Interviewer: The binder covers a patch of helices, strands and loops on a uracil DNA glycosylase superfamily protein.

The target sequence is: MSILIVGDDKYPEEGLVTHMTGNDYHFDVAAFIPKDISADIDAFRRIICLIYGTDKAKNQIESWTTNESSGVDVAVDILEEKHVMLVNKTNNCWKIKKFLKDNPNYKTVILLGNKAYKLKETLDKLSIDITILSYPHPSERSGDSIYWRDIDYIHKVSKYNKIEDLEKVFRIGRK

The starting design, a 64-residue minibinder, is: MTEEEIEALLREEREAVESRDLEAIYFELVQLTQLADEYGDERLIEAKDNAKEALRSVYREQNR

What is that surface like?

Designer: The target's V29, V72, V76, L79, M85 and F99 form a hydrophobic patch, bordered by charged D73, E80 and K95. The binder's second and third helices lie across it. All structures and outcomes here are computed predictions, with nothing measured in an assay.

Interviewer: The first trial swaps binder residues Q34→P and Q62→L. Is predicted binding unchanged?

Designer: No, it falls sharply, and the model cannot place the binder reliably. Q34 only grazes target N105 and Y106, and Q62 has no lasting contact, so lost contacts explain little. Proline may disturb the helix, but either swap could be responsible.

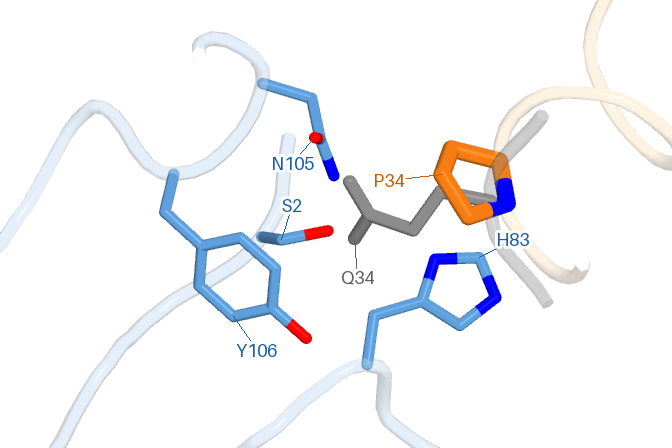
Q34→P near target S2, H83, N105 and Y106, with the old side chain gray, the new one orange and target residues blue. Here and below, any dashes link polar atoms that lie close in one sampled model; the discussion ignores those that don't recur across predictions.

Interviewer: Up, down or flat: predicted binding after E23→M and F27→Y?

Designer: Far down. Methionine still touches target V29 but gives up E23's hydrogen bond to target N92 and salt bridge with K95. Tyrosine keeps F27's contacts with target M85, V87, K95 and F99, though its hydroxyl may suit that greasy site poorly.

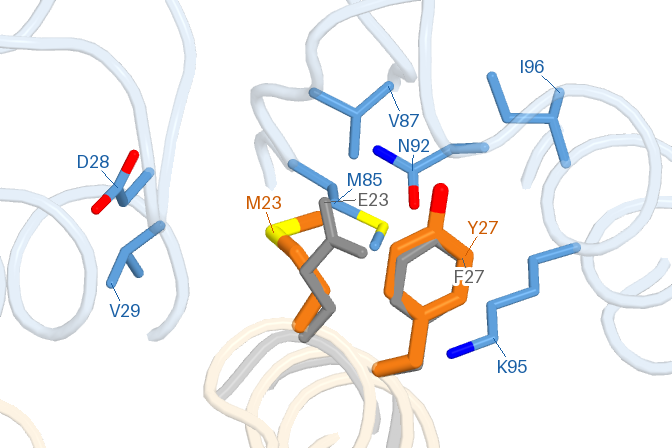
F27→Y and E23→M beside target V29, M85, V87, N92 and K95.

Interviewer: After E23→R and K52→W, is the binder expected to bind more or less avidly?

Designer: Much less, with no dependable pose. Both swaps remove salt bridges, E23's with target K95 and K52's with target E80. Arginine would also bring a positive charge toward K95.

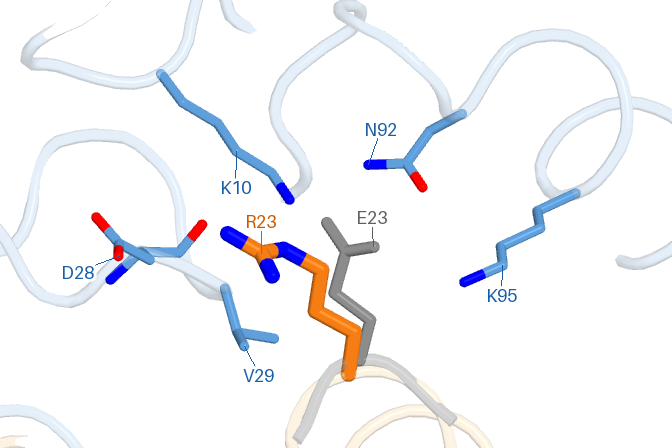
E23→R laid onto the earlier pose, near target V29, N92 and K95.

Interviewer: Do D21→E and L29→K reduce predicted binding?

Designer: Yes, greatly, and the binder's placement becomes uncertain. D21 only brushes target K95, and glutamate keeps its charge. L29 rests on target L79, so I suspect the cost of putting a charge against that hydrophobic side chain.

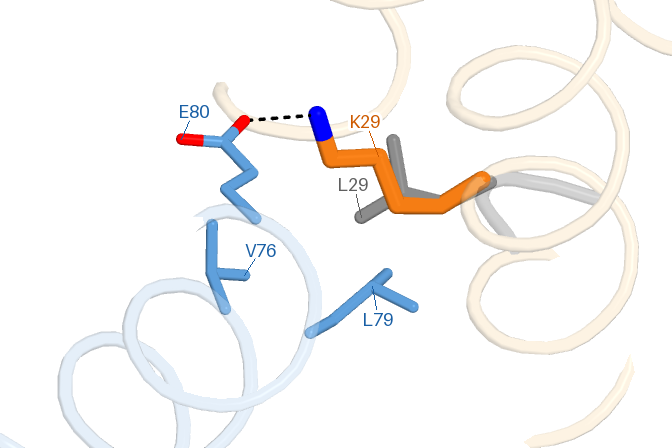
L29→K near target V76, L79 and E80.

Interviewer: In the model, do L55→V and R56→F tighten or loosen the complex?

Designer: They loosen it considerably. Valine still meets target V72, as leucine does. Phenylalanine lies against target V72, D73 and V76 but forfeits R56's salt bridge with D73. The new packing, and polar links gained elsewhere, apparently fail to compensate.

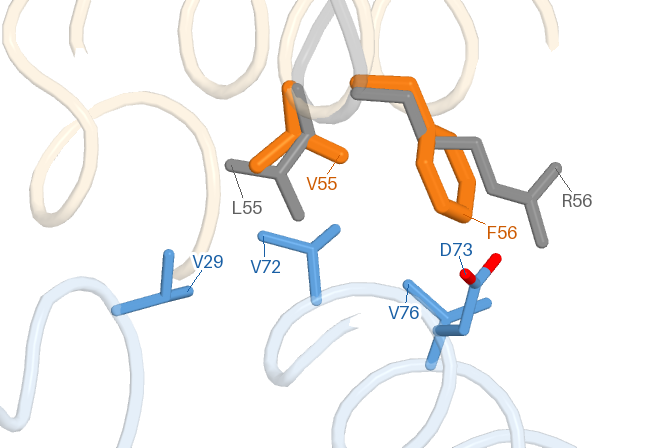
R56→F and L55→V beside target V72, D73 and V76.

Interviewer: Following L22→F and L29→F, how does the design compare with the current lead, still the starting sequence?

Designer: It is predicted to bind far better and becomes the current lead. L22 touches only target V29, whereas F22 also reaches M20 and V72. F29 extends from target L79 to V76 and E80. The larger rings plausibly cover the hydrophobic patch more fully, even though binder Y26 loses its hydrogen bond to the backbone of target L86. I cannot divide the credit between them.

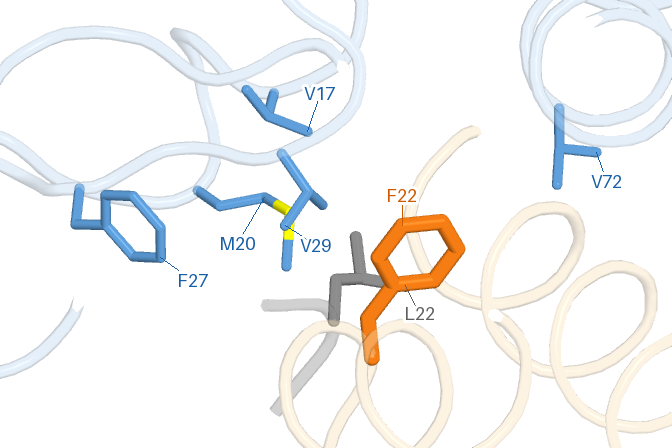
L22→F among target M20, F27, V29 and V72.

Interviewer: Do D37→E and K48→R leave predicted binding unchanged?

Designer: No, it goes down. In the current lead, D37 hydrogen-bonds to target H83 and K48 pairs with target E80. E37 hardly reaches H83, R48 finds no stable partner, and the binder shifts. Both charges are preserved, so side-chain length and shape probably matter.

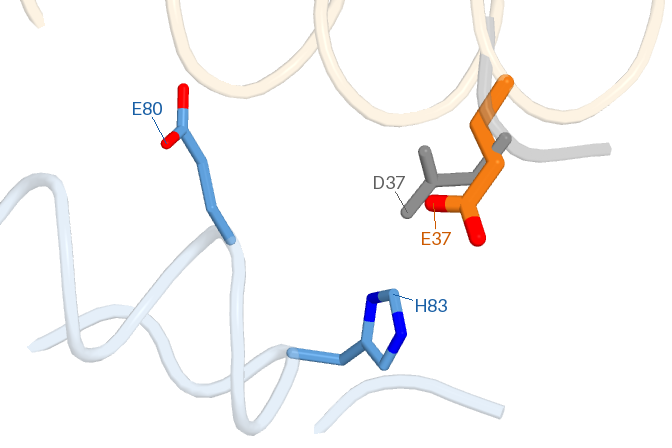
D37→E near target E80 and H83.

Interviewer: Is predicted binding up, down or flat with F27→V and K48→E?

Designer: Steeply down, with no reliable placement. The binder's F27 contacts the target's own F27, along with V29, M85 and F99, and valine is probably too short to span them. Meanwhile, E48 would face target E80 with a like charge.

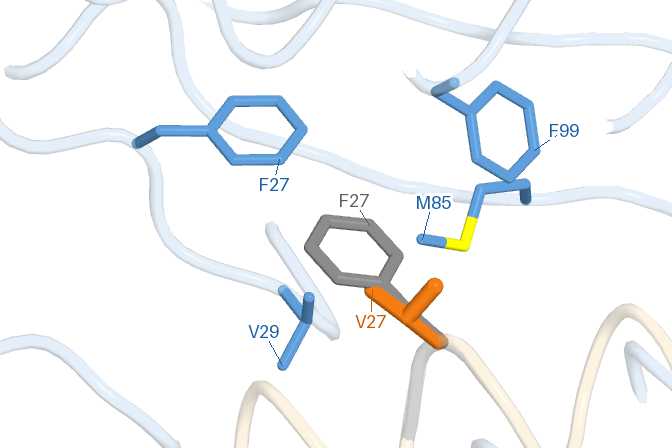
Binder F27→V laid onto the earlier pose, near target F27, V29, M85 and F99.

Interviewer: With F27→I and K52→E, is the expected binding more or less avid?

Designer: Far less, and the pose is again unresolved. Isoleucine is hydrophobic but lacks the ring's broad face. K52 lies against target V76 and forms a salt bridge with E80, which glutamate would turn into repulsion. Either change could account for the loss.

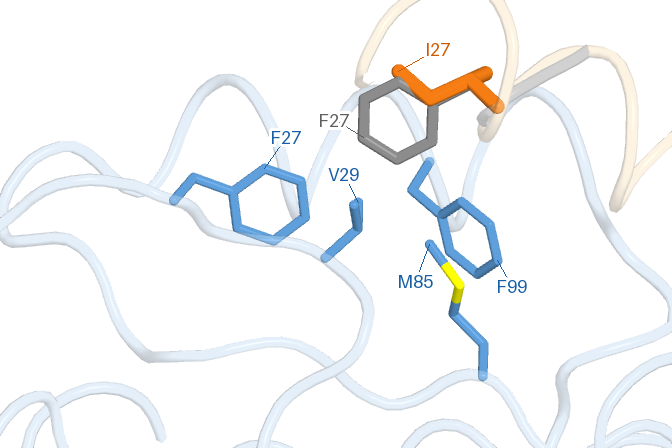
Binder F27→I laid onto the earlier pose, near target F27, V29, M85 and F99.

Interviewer: Do K52→F and N63→R reduce binding in the prediction?

Designer: Yes, severely, leaving no trustworthy pose. Phenylalanine might cover target V76 but cannot replace lysine's charge pairing with E80. N63 just skims target K35, where arginine could add repulsion.

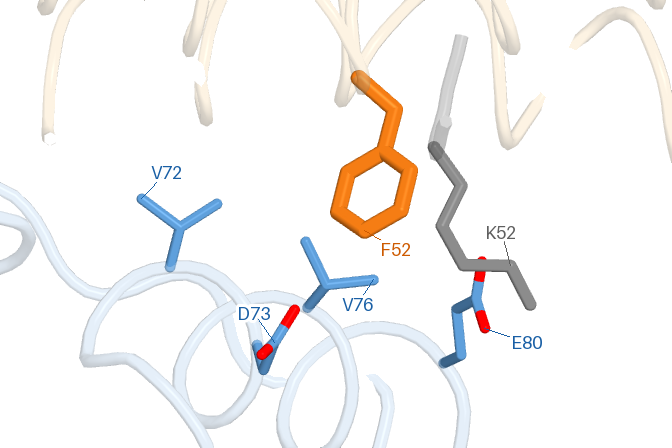
K52→F near target V72, D73, V76 and E80.

Interviewer: Do Q34→S and R56→P tighten or loosen the modelled complex?

Designer: They loosen it a great deal. In the current lead, Q34 hydrogen-bonds to target S2 and H83, while the shorter serine bonds to N105 instead. Proline touches target V72 but removes the salt bridge with D73, and may strain the third helix.

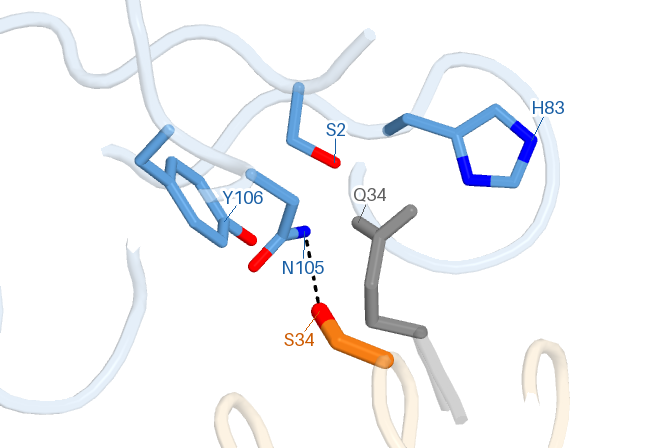
Q34→S near target S2, H83, N105 and Y106.

Interviewer: How do V30→G and E38→Q compare with the current lead?

Designer: Predicted binding is better, and this becomes the current lead, retaining F22 and F29. V30's packing against target L79, M85, F99 and Y106 gives way to a hydrogen bond from glycine's backbone to Y106. Q38 keeps E38's bond to target N105. Binder Y26 regains its bond to the target L86 backbone, and binder F27 regains target V87. Removing bulk may let the helix settle closer, though neither swap is tested alone.

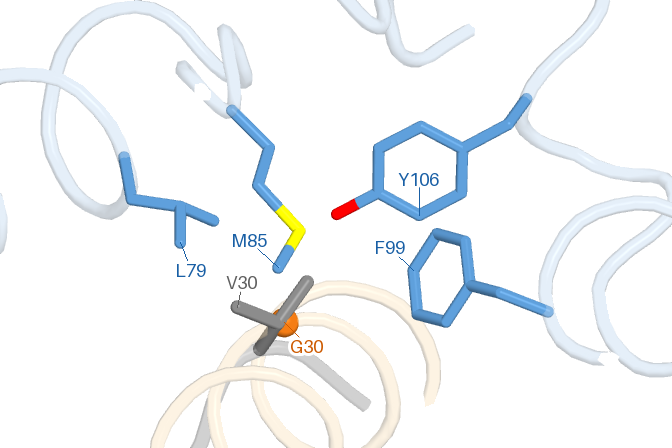
V30→G beside target L79, M85, F99 and Y106.

Interviewer: Is predicted binding unchanged by Y26→D and Q34→L?

Designer: No, it drops heavily, and the model finds no convincing pose. Y26 rests on target A30, M85 and L86 while bonding to the L86 backbone. Aspartate would put a short, charged group in that largely nonpolar spot. Leucine also cannot make Q34's present hydrogen bonds to target N103 and N105.

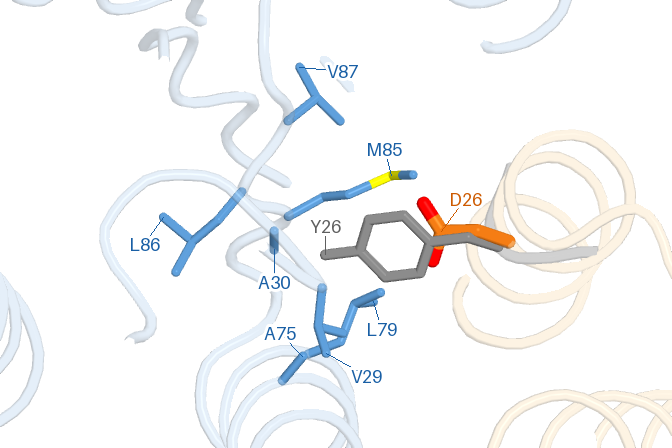
Y26→D laid onto the earlier pose, near target A30, M85 and L86.

Interviewer: Up, down or flat in the model: Y26→R with G30→A?

Designer: About flat, so the current lead stays. Arginine preserves the contacts with target A30 and M85 and the bond to the L86 backbone, suggesting that reach and a hydrogen-bond donor matter more than the ring. Alanine trades glycine's bond to target Y106 for packing against L79, M85 and F99.

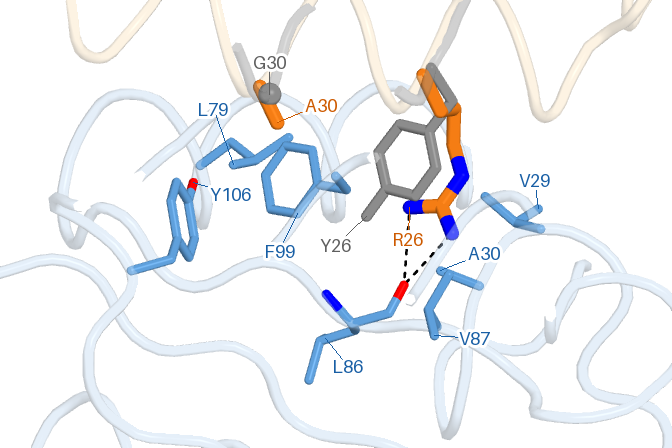
Y26→R and G30→A near target A30, L79, L86, F99 and Y106.

Interviewer: After Q34→Y and K52→Y, is binding predicted to be more or less avid?

Designer: Less avid. Y34 touches target N105 but loses glutamine's hydrogen bonds. Y52 meets target V72 and V76 and bonds to D73, yet gives up the E80 salt bridge. Binder D37 also loses target H83. The rings seem a poor exchange for those polar links.

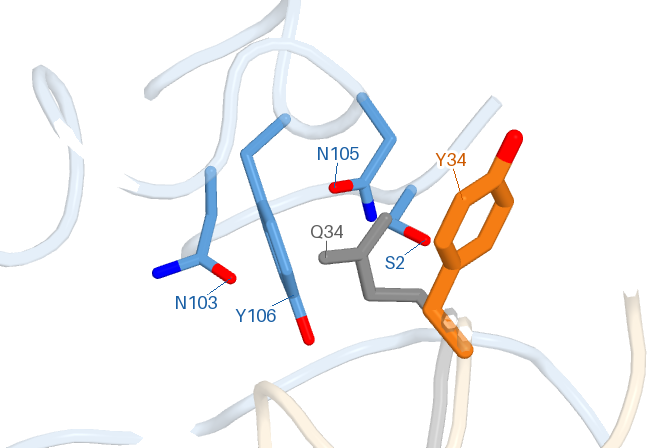
Q34→Y near target S2, N103, N105 and Y106.

Interviewer: Do F27→W and Q38→E reduce predicted binding?

Designer: No, it roughly holds, and the current lead stays. Tryptophan keeps phenylalanine's contacts with target M85, V87, K95, I96 and F99, missing only N92, so a larger ring seems to fit. Residue 38 bonds to target N105 either way, hinting that glycine matters more than glutamine in the earlier gain.

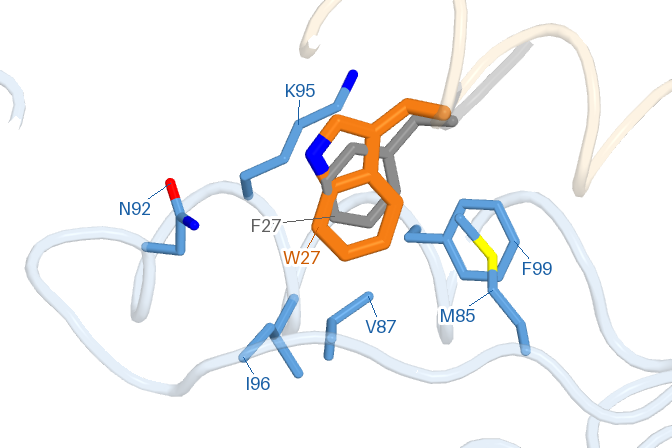
F27→W among target M85, V87, N92, K95, I96 and F99.

Interviewer: In the model, do Q34→P and R56→K tighten or loosen the complex?

Designer: Neither appreciably, and they are not carried forward. Proline exchanges hydrogen bonds to target N103 and N105 for packing on H83 and Y106. Lysine maintains the salt bridge with target D73 and adds contact with V72 and V76. Proline is thus tolerated here, so the first trial's loss may reflect Q62→L or the different surrounding sequence.

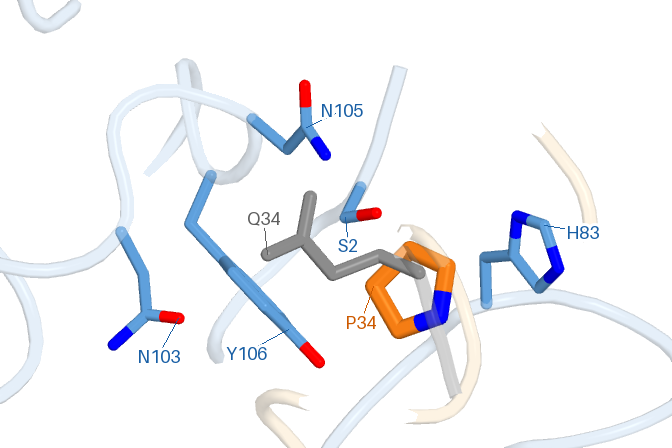
Q34→P near target H83, N103, N105 and Y106.

Interviewer: Following F27→L and K48→F, how does the design compare with the current lead?

Designer: It is predicted to bind far worse, with no settled pose. Leucine may underfill the site by target M85, V87 and F99, while phenylalanine at 48 removes a salt bridge with target E80. The two effects cannot be separated.

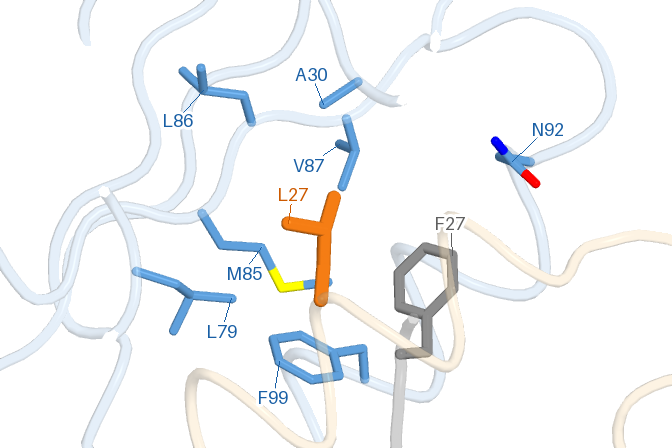
F27→L laid onto the earlier pose, near target M85, V87, N92 and F99.

Interviewer: Which design comes out best overall?

Designer: The one carrying L22→F, L29→F, V30→G and E38→Q. It is predicted to bind far better than the start, with a confidently modelled interface.

Its sequence is: MTEEEIEALLREEREAVESRDFEAIYFEFGQLTQLADQYGDERLIEAKDNAKEALRSVYREQNR

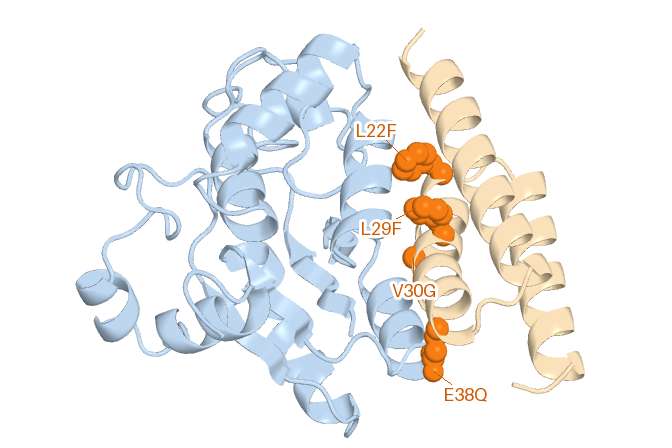
The final complex, with the target pale blue, the binder pale orange and side chains that differ from the start as orange spheres.

Interviewer: What does this target want from a binder?

Designer: The predictions favor aromatic rings over its hydrophobic patch: binder F22 against target V29 and V72, F29 against V76 and L79, and phenylalanine or tryptophan at 27 against M85, V87 and F99. Binder position 26 suits a long hydrogen-bond donor, tyrosine or arginine, reaching the target's L86 backbone. Position 30 does best small, as glycine or alanine.

Around the rim, they favor binder K48 and K52 facing target E80, arginine or lysine at 56 facing D73, E23 near N92 and K95, and D37 at H83. Glutamine at 34 and glutamine or glutamate at 38 suit target N105.

They disfavor giving up those rim charges, placing lysine at 29 or aspartate at 26, and shrinking the ring at 27 to an aliphatic side chain. Because the swaps come in pairs, each preference is an inference, and the smaller residues at 27 are only ever seen alongside a lost lysine.